# A nanobody against a winged helix domain protein

The surface that this nanobody covered ran across a short helix, the loop after it, and a neighbouring turn flanked by strands. It offered aromatic side chains, exposed backbone and scattered charges. It belonged to a conserved virulence factor B-like winged helix domain-containing protein from Hymenobacter, possibly just one domain of it.

Target sequence: MAQPAPGQRVTVYVYLDETTDRIVATAKWDRFLSEEPFPGQAGDEVKLFIAAETDLGYSAIVNGTHQGLLYYNEVFKPLRLGDTPTGYVRQVRPDGKLDISLQKLGYAEALDAAQVILDALRKANGSLPLSDKSEADDIYRRLGMSKKVFKKALGSLYKQGLVQLLPEQTRLVEGK

Starting nanobody: EVQLVESGGGLVQAGGSLRLSCVASGITLRNDILAWYRQPPGNERDWVATIQDGITYYADSVKGRFTVSRDNAKNTLYLQMNSLEPEDTATYYCWDGKYNIWGQGTLVTVSS

Backbone model:
Amino acid sequence: MAQPAPGQRVTVYVYLDETTDRIVATAKWDRFLSEEPFPGQAGDEVKLFIAAETDLGYSAIVNGTHQGLLYYNEVFKPLRLGDTPTGYVRQVRPDGKLDISLQKLGYAEALDAAQVILDALRKANGSLPLSDKSEADDIYRRLGMSKKVFKKALGSLYKQGLVQLLPEQTRLVEGK
Amino acid sequence: EVQLVESGGGLVQAGGSLRLSCVASGITLRNDILAWYRQPPGNERDWVATIQDGITYYADSVKGRFTVSRDNAKNTLYLQMNSLEPEDTATYYCWDGKYNIWGQGTLVTVSS
């Protein structure tokens, strides 16, 4: 990284340089992450540290061990360097880096979202206070998915006869 | 041979405390990325905490209750677990992220 300008926020790694016995700060924090395979998998809930902005999105430290990329088009709220949001692994790339999202499930994973909705219904004795008219924040807080993913998954469950859609709630069809 | 060996697990009542140790042999833990994971019965393993030098990270479920630390002179990684809850019941593993080495695990059971 080139030298930062005054007032520019940068993430640094602070360590003791054993050759010089001096405390050193470096913006090359990625050199201090693990180069081994990520011990988790797609779908895992992870803790993010937002370490840098790049052309494609935020570069983040995942669980303090690995680097991940959170694309700008997957961010639904403002983020700042140093923020520590909860996120989810979308995929482990072949190069060992991670694609990350703030959403529990992505749009393309509607089938997995359907199972999340069913599991939530079963835990709630067959009824959730969510519908296709629910606010996105409520859906995310309860289920960890976007409203777009929720509506697609809900529609699939309805077509399969697994749920009833009511104005202010969703109910599991009995015997399902 | 290179080994990580966890100890300090056991049965504890809810609200209690335990300190887990992970002793390394055949390698030096000095500045390695080290982490604790746990595997609840019948579930996938979950990340708990990471330490590298003095920088620590915690899963939301344990933040404020657990503290990860290291003693380089003893080549040992620690996990201090306070205010234990039944949901903390699991086999706890240490992981060295420089060499991708796991310990064999130590069982923690938290009774209600």
């Amino acid at each position: 990284m080139a030298q930062p300008a005054p007032g520019q926020r940068v993430t640094v790694y602070v360590y003791l340089d054993e050759t010089t016995d001096r405390i050193v700060a470096t913006a090359k924090w990625d050199r201090f992450l693990s180069e081994e395979p990520f011990p988790g998998q797609a779908g895992d809930e992870v803790k993010l540290f937002i370490a840098a902005e790049t052309d494609l999105g935020y570069s983040a430290i995942v669980n303090g061990t690995h680097q991940g990329l959170l694309y700008y088009n997957e961010v639904f709220k403002p983020l700042r360097l140093g923020d520590t949001p909860t996120g989810y692994v979308r995929q482990v790339r072949p190069d060992g880096k991670l694609d990350i999202s703030l959403q529990k499930l992505g749009y393309a994973e509607a089938l997995d979202a359907a199972q999340v909705i069913l599991d939530a219904l079963r835990k709630a004795n067959g009824s959730l206070p969510l519908s296709d008219k629910s606010e996105a924040d409520d859906i995310y807080r309860r289920l960890g998915m976007s409203k777009k993913v929720f509506k697609k998954a809900l529609g699939s469950l309805y077509k399969q006869g697994l749920v009833q859609l009511l104005p202010e709630q969703t109910r599991l069809v009995e015997g399902k | 041979e290179v080994q990580l060996v966890e100890s300090g697990g056991g049965l504890v009542q809810a609200g209690g405390s335990l300190r887990l140790s992970c002793v390394a042999s055949g390698i030096t833990l000095r500045n390695d990325i080290l982490a604790w994971y746990r595997q609840p019965p019948g579930n996938e393993r979950d990340w708990v905490a990471t330490i590298q030098d003095g920088i620590t990270y915690y899963a939301d479920s344990v933040k404020g209750r657990f503290t990860v630390s290291r003693d380089n002179a003893k080549n040992t990684l620690y996990l201090q677990m306070n205010s234990l809850e039944p949901e903390d019941t699991a086999t706890y593993y240490c992981w060295d992220g420089k060499y991708n080495i796991w310990g064999q695990g130590t069982l923690v059971t938290v009774s209600s």

Nobody measured binding here; every structure and effect came from computational prediction. Numbering runs sequentially along each chain, without an antibody scheme. Each mutant was compared with the parent, the best design up to that point. All mutations were in the binder.

## CDR1 and CDR3 at the acidic patches

We began with p.Arg30Lys + p.Asn100Ile. Arg30, in CDR1, formed a salt bridge with target Glu18, while Asn100, in CDR3, rested on target Glu36. The pair was predicted to be very harmful, leaving no reliable binding mode. Lysine keeps the charge with less reach, and isoleucine offers glutamate no polar partner; either might have mattered.

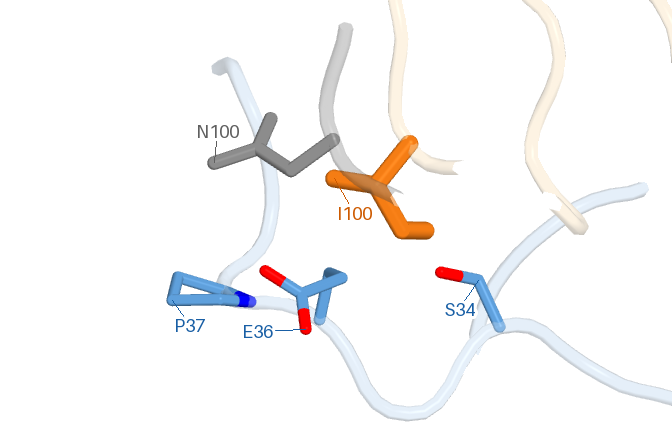
The p.Asn100Ile site beside target Ser34, Glu36 and Pro37, with the old side chain gray, the new orange and target residues blue. Throughout, dashed lines are the polar contacts of just the one model drawn; the text follows the consensus of the predictions, so the two can differ.

Next came p.Ile33Leu + p.Gly97Tyr. Ile33, in CDR1, lay against target Leu33, Ser34 and Thr65, and the backbone of Gly97, in CDR3, hydrogen-bonded to Ser34. The prediction was strongly harmful. The nanobody could not be placed with confidence, perhaps because a ring needed room that glycine had not.

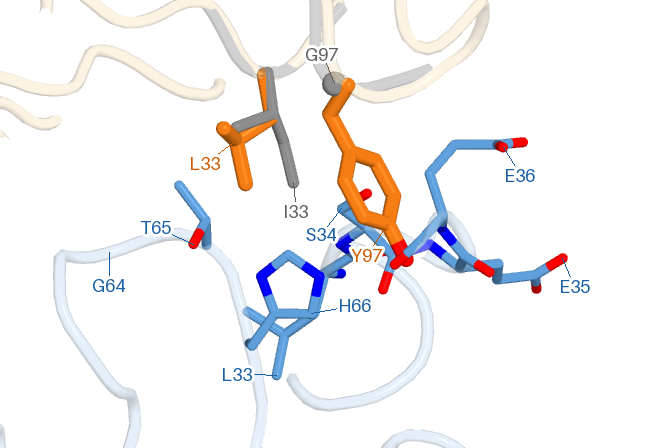
The p.Ile33Leu + p.Gly97Tyr mutant laid onto the parent's pose, near target Leu33, Ser34 and Thr65.

With p.Gly97Arg + p.Asn100Thr, the CDR3 contacts to target Ser34 and Glu36 were changed together. This was also predicted to be very harmful, with no dependable pose. Arginine might seem suited to an acidic loop, but its bulk may have outweighed its charge.

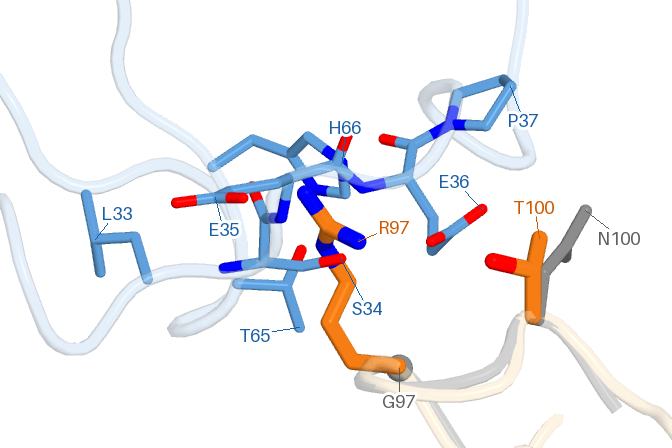
The p.Gly97Arg + p.Asn100Thr mutant on the parent's pose, by target Ser34, Glu35 and Glu36.

## CDR2 and its neighbours at the helix and turn

In p.Arg30Phe + p.Gln52Leu, one mutation replaced the partner of target Glu18. The other replaced a CDR2 glutamine that touched target Tyr13 and Phe32 and hydrogen-bonded to the Phe32 backbone. The mutant was predicted to be harmful. Phe30 found no lasting contact, and Leu52 kept both rings but not the hydrogen bond. Framework Trp47 gained a bond to the backbone of target Asn63, apparently too little compensation.

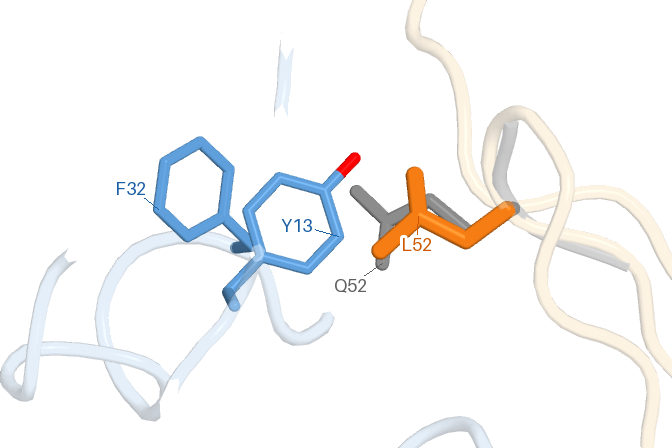
The p.Gln52Leu site with target Tyr13 and Phe32.

The mutant p.Thr50Leu + p.Ile55Val stayed within CDR2. Thr50 hydrogen-bonded to the backbone of target Asn63 and sat against Gly64 and Thr65; Ile55 touched target Tyr13. A very harmful effect was predicted, and no convincing complex emerged. Leucine lacks the hydroxyl for that bond, which was one plausible cause.

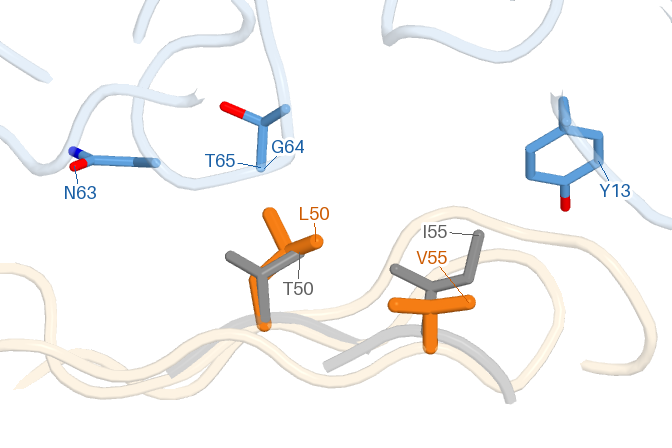
The p.Thr50Leu + p.Ile55Val mutant on the parent's pose, with target Tyr13, Asn63, Gly64 and Thr65.

We returned to the partners of target Glu18 and Glu36 with p.Arg30Lys + p.Asn100Tyr. These mutations were predicted to be severely harmful, again without a reliable pose. Since Lys30 had also accompanied Ile100, we could not tell whether the lysine or the larger residues at 100 were responsible.

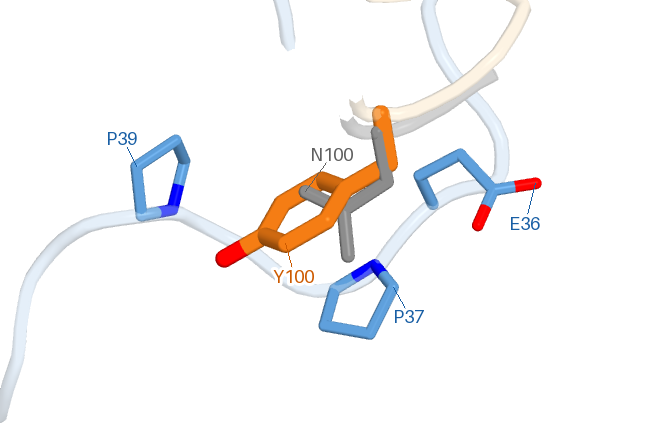
The p.Asn100Tyr site near target Glu36, Pro37 and Pro39.

Then came p.Gln52Leu + p.Gly54Thr, changing the glutamine on target Tyr13 and Phe32 and a CDR2 glycine with no lasting contact. This pair was predicted to be helpful and became the parent. Leu52 lay on both rings, a natural setting for a hydrophobic side chain, while Thr54 stayed off the target. Binder Asp53 lost its hydrogen bond to Tyr13, but framework Gly42 and Glu44 reached the target's Glu135–Ala136 segment. Leu52 had now appeared with opposite outcomes, so its partner mutation evidently mattered, though Thr54's contacts did not explain a benefit.

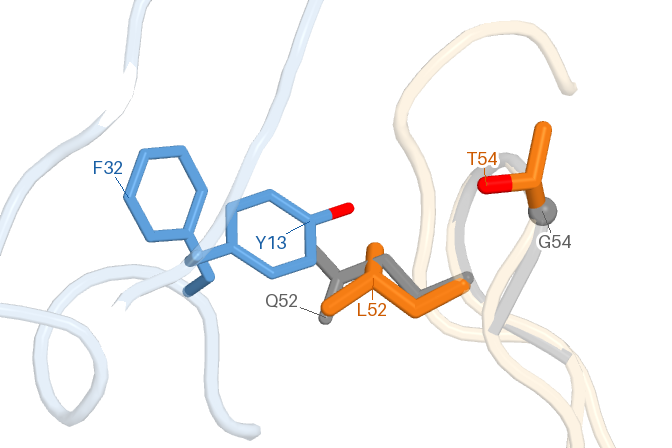
The p.Gln52Leu + p.Gly54Thr sites by target Tyr13 and Phe32, with the old binder laid onto the new pose.

## Position 33 and the target's helix and loop

On this parent, p.Ile33Trp + p.Asp53Phe replaced the isoleucine against target Leu33, Ser34 and Thr65, and an aspartate that only grazed target Tyr13 through Leu16. It was predicted to be highly harmful. No trustworthy pose remained, and crowding by the added rings was a reasonable suspicion.

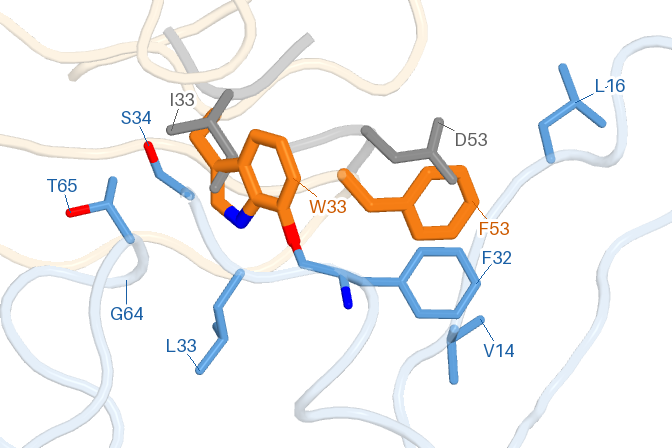
The p.Ile33Trp + p.Asp53Phe sites among target Val14, Leu16, Leu33, Ser34 and Thr65.

The mutant p.Ile33Ala + p.Asn100Gly trimmed that same isoleucine and the asparagine on target Glu36. The prediction was helpful, and both mutations were carried forward. Each new residue only brushed the target, but the pose shifted: binder Asn31 and Asp53 met target Phe32, and Leu52 reached target Leu33. The framework contacts at Glu135 and Ala136 disappeared. Smaller side chains probably let the loops settle against the helix, although neither mutation was tested alone.

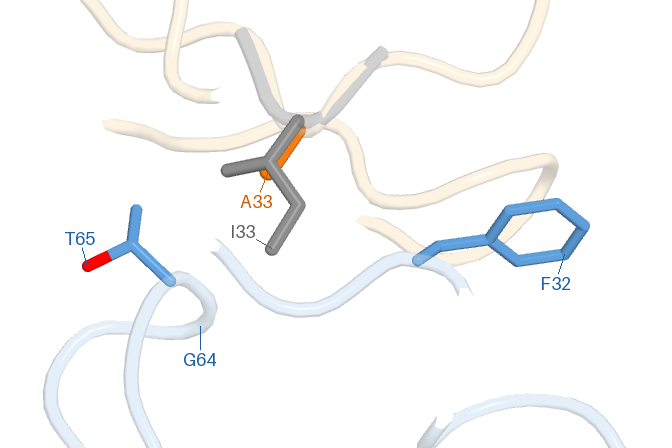
The p.Ile33Ala site by target Phe32, Gly64 and Thr65, with the old binder laid onto the new pose.

For p.Ile55Tyr + p.Gly97Ser, the starting points were an isoleucine now lacking steady contact and the glycine bonded to target Ser34. The combination was predicted to be very harmful. Ser97 kept the backbone bond, and Tyr55 reached target Tyr13 and the Val14 backbone. However, the pose shifted, taking binder Asn31 and Leu52 off target Phe32 and breaking Trp47's bond to Asn63. New framework contacts, including a salt bridge to target Lys148, seemed a poor exchange.

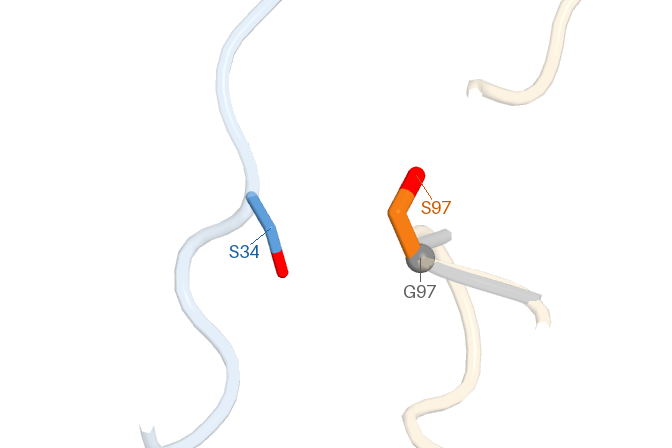
The p.Gly97Ser site and target Ser34, with the old binder laid onto the new pose.

## CDR2 between Phe32 and the Asn63 turn

In p.Thr50Arg + p.Tyr57Lys, positive charges replaced the threonine bonded to target Asn63 and a CDR2 tyrosine lying on target Ile61 and Gly64. A strongly harmful outcome was predicted, with no credible placement. Long charged chains probably suited this largely uncharged patch badly, especially with target Lys47 nearby.

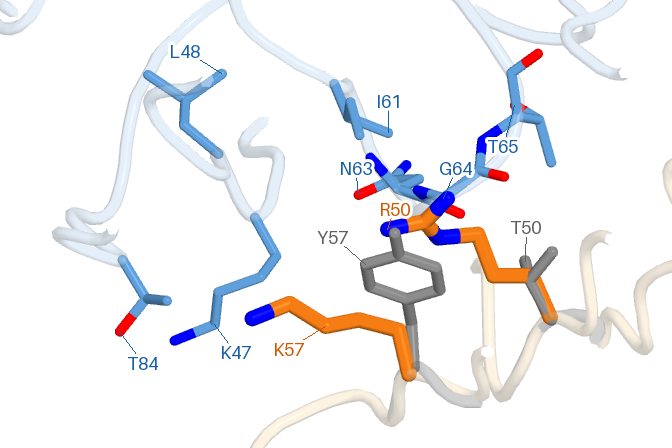
The p.Thr50Arg + p.Tyr57Lys mutant on the parent's pose, near target Lys47, Ile61, Asn63 and Gly64.

We saw p.Thr50Leu + p.Ile55Val again on the current parent, where Thr50 still held the target's Asn63 turn and Ile55 had no steady partner. Once more it was predicted to be very harmful. The nanobody took a different pose, with Leu50 on target Phe49 and Val55 on Phe32. Losing the threonine's hydrogen bond may have freed it to move.

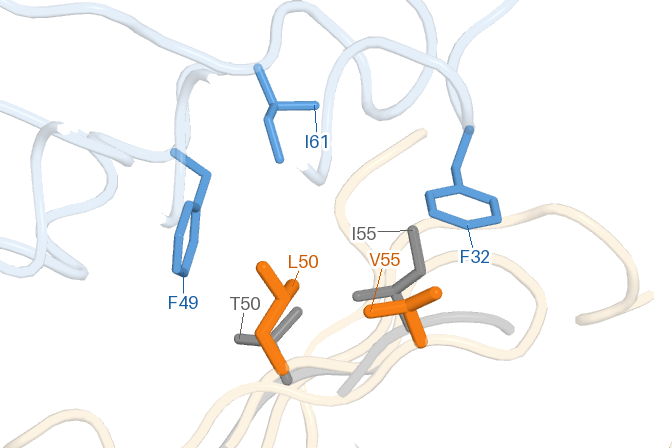
The p.Thr50Leu + p.Ile55Val sites near target Phe32, Phe49 and Ile61, with the old binder laid onto the new pose.

The pair p.Asn31Asp + p.Leu52Ile changed a CDR1 asparagine on target Phe32 and the leucine spanning target Trp29, Phe32 and Leu33. Its predicted effect was very harmful. Asp31 scarcely reached Phe32, Ile52 kept only that ring, and binder Asp53 lost it. Framework Asp60 gained a hydrogen bond to target Thr86 but approached the like-charged Glu45. Added charge and branching nearer the backbone may both have loosened the fit on the helix.

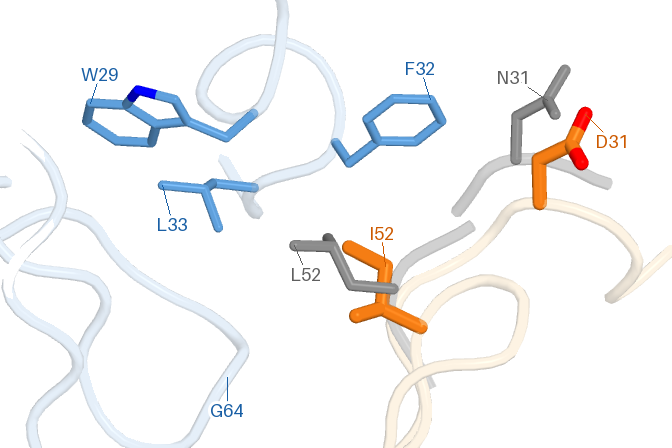
The p.Asn31Asp + p.Leu52Ile sites with target Trp29, Phe32 and Leu33.

With p.Ile55Tyr + p.Tyr57Phe, the unengaged isoleucine gained a ring, and the tyrosine on target Ile61 and Gly64 shed its hydroxyl. This was predicted to be helpful, giving a new parent. Tyr55 lay on target Trp29, and Phe57 added target Phe49 to its contacts. Binder Ala33 also formed a backbone-to-backbone hydrogen bond with Phe32 and settled on Thr65. Aromatic packing was the likely benefit. Tyr55's different showing beside Ser97 cast some suspicion on that serine.

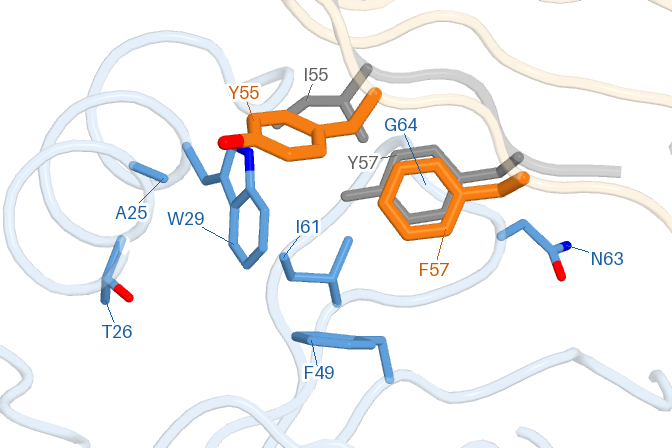
The p.Ile55Tyr + p.Tyr57Phe sites with target Trp29, Phe49, Ile61 and Gly64.

The mutant p.Thr50Asn + p.Phe57Arg altered the hydrogen bond donor to target Asn63 and the ring on target Phe49, Ile61 and Gly64. It was predicted to be severely harmful, and the pose became uncertain. Asparagine can donate a hydrogen bond, but perhaps not with threonine's geometry, and arginine put charge on a hydrophobic patch.

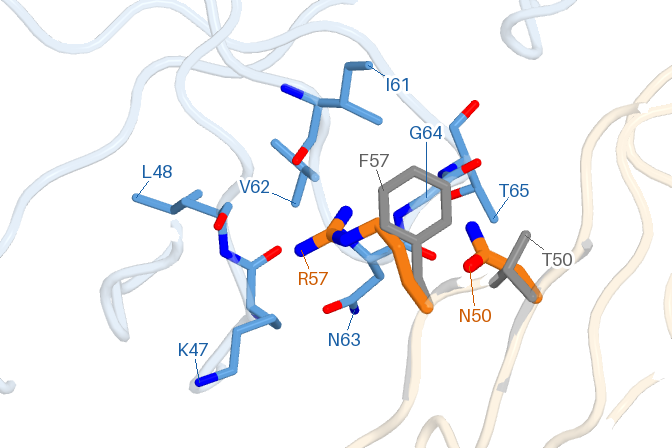
The p.Thr50Asn + p.Phe57Arg mutant on the parent's pose, by target Lys47, Ile61, Asn63 and Gly64.

## The loops around target Phe32

In p.Asp32Val + p.Gly97Tyr, the CDR1 aspartate had only skimmed target Arg31 and Phe32, while the glycine bonded to target Ser34. The predicted result was very harmful, with no reliable complex. Crowding at 97 would fit the earlier mutants there, though Val32 could also have contributed.

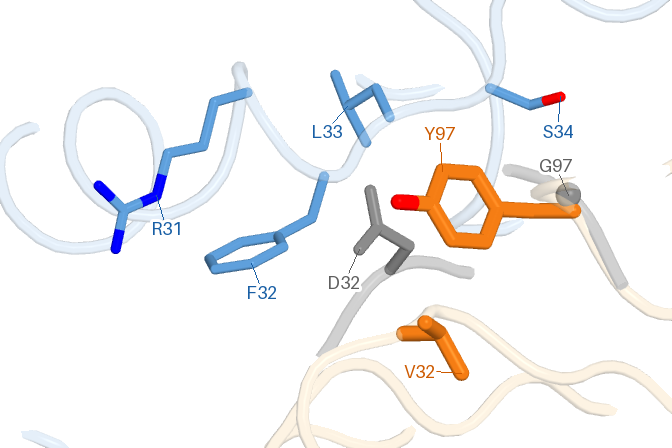
The p.Asp32Val + p.Gly97Tyr sites near target Arg31, Phe32 and Ser34.

The mutant p.Leu52Ser + p.Asp53Gln changed two residues on target Phe32, with the leucine also touching target Leu33. It was predicted to be highly harmful. Gln53 kept the ring, but Ser52 hardly reached it. As the pose shifted, binder Asn31 left Phe32, and Ala33 lost its backbone bond and its contact with Thr65. Serine was probably too small and polar to replace leucine here.

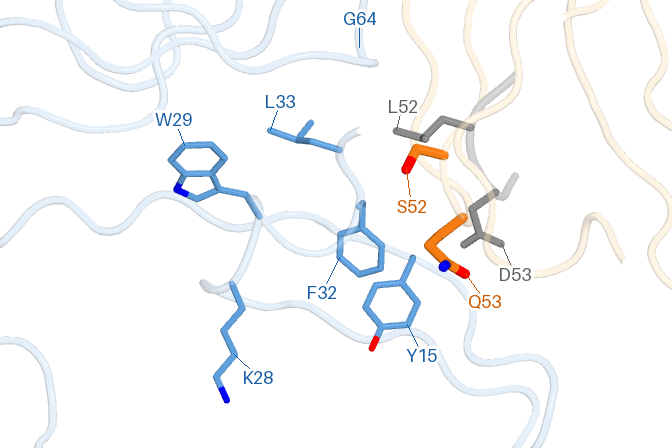
The p.Leu52Ser + p.Asp53Gln sites with target Trp29, Phe32 and Leu33.

## What this surface wanted

The best design carried p.Ile33Ala + p.Gln52Leu + p.Gly54Thr + p.Ile55Tyr + p.Tyr57Phe + p.Asn100Gly. Together these were predicted to be very helpful relative to the start, and the modelled interface was confident.

Final nanobody: EVQLVESGGGLVQAGGSLRLSCVASGITLRNDALAWYRQPPGNERDWVATILDTYTFYADSVKGRFTVSRDNAKNTLYLQMNSLEPEDTATYYCWDGKYGIWGQGTLVTVSS

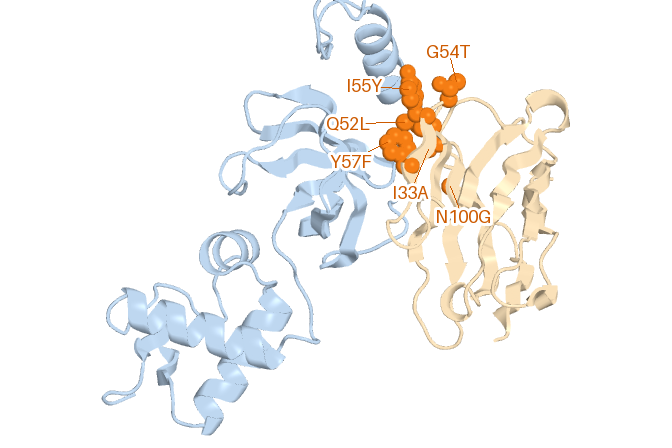
The final complex, with the target pale blue, the binder pale orange and side chains that differ from the start as orange spheres.

The predictions favored hydrophobic cover from CDR2: leucine at 52 on target Phe32 and Leu33, tyrosine at 55 on Trp29, and phenylalanine at 57 on Phe49 and Ile61. Binder Asn31 and Asp53 also rested on Phe32.

They favored small residues where the binder formed hydrogen bonds close to the target's backbone: alanine at 33 against Phe32, threonine at 50 against Asn63, and glycine at 97 against Ser34. Glycine at 100 accompanied the alanine. Around these lay positions that were never mutated: Tyr37, Trp95 and Trp102 on target Pro39, Trp47 on Asn63, and Asp60 paired with Lys47.

The predictions argued against bulk at 33 or 100, any tested replacement of Thr50 or Gly97, positive charge at 57, and isoleucine or serine at 52. Because the mutations came in pairs, each preference remained an inference.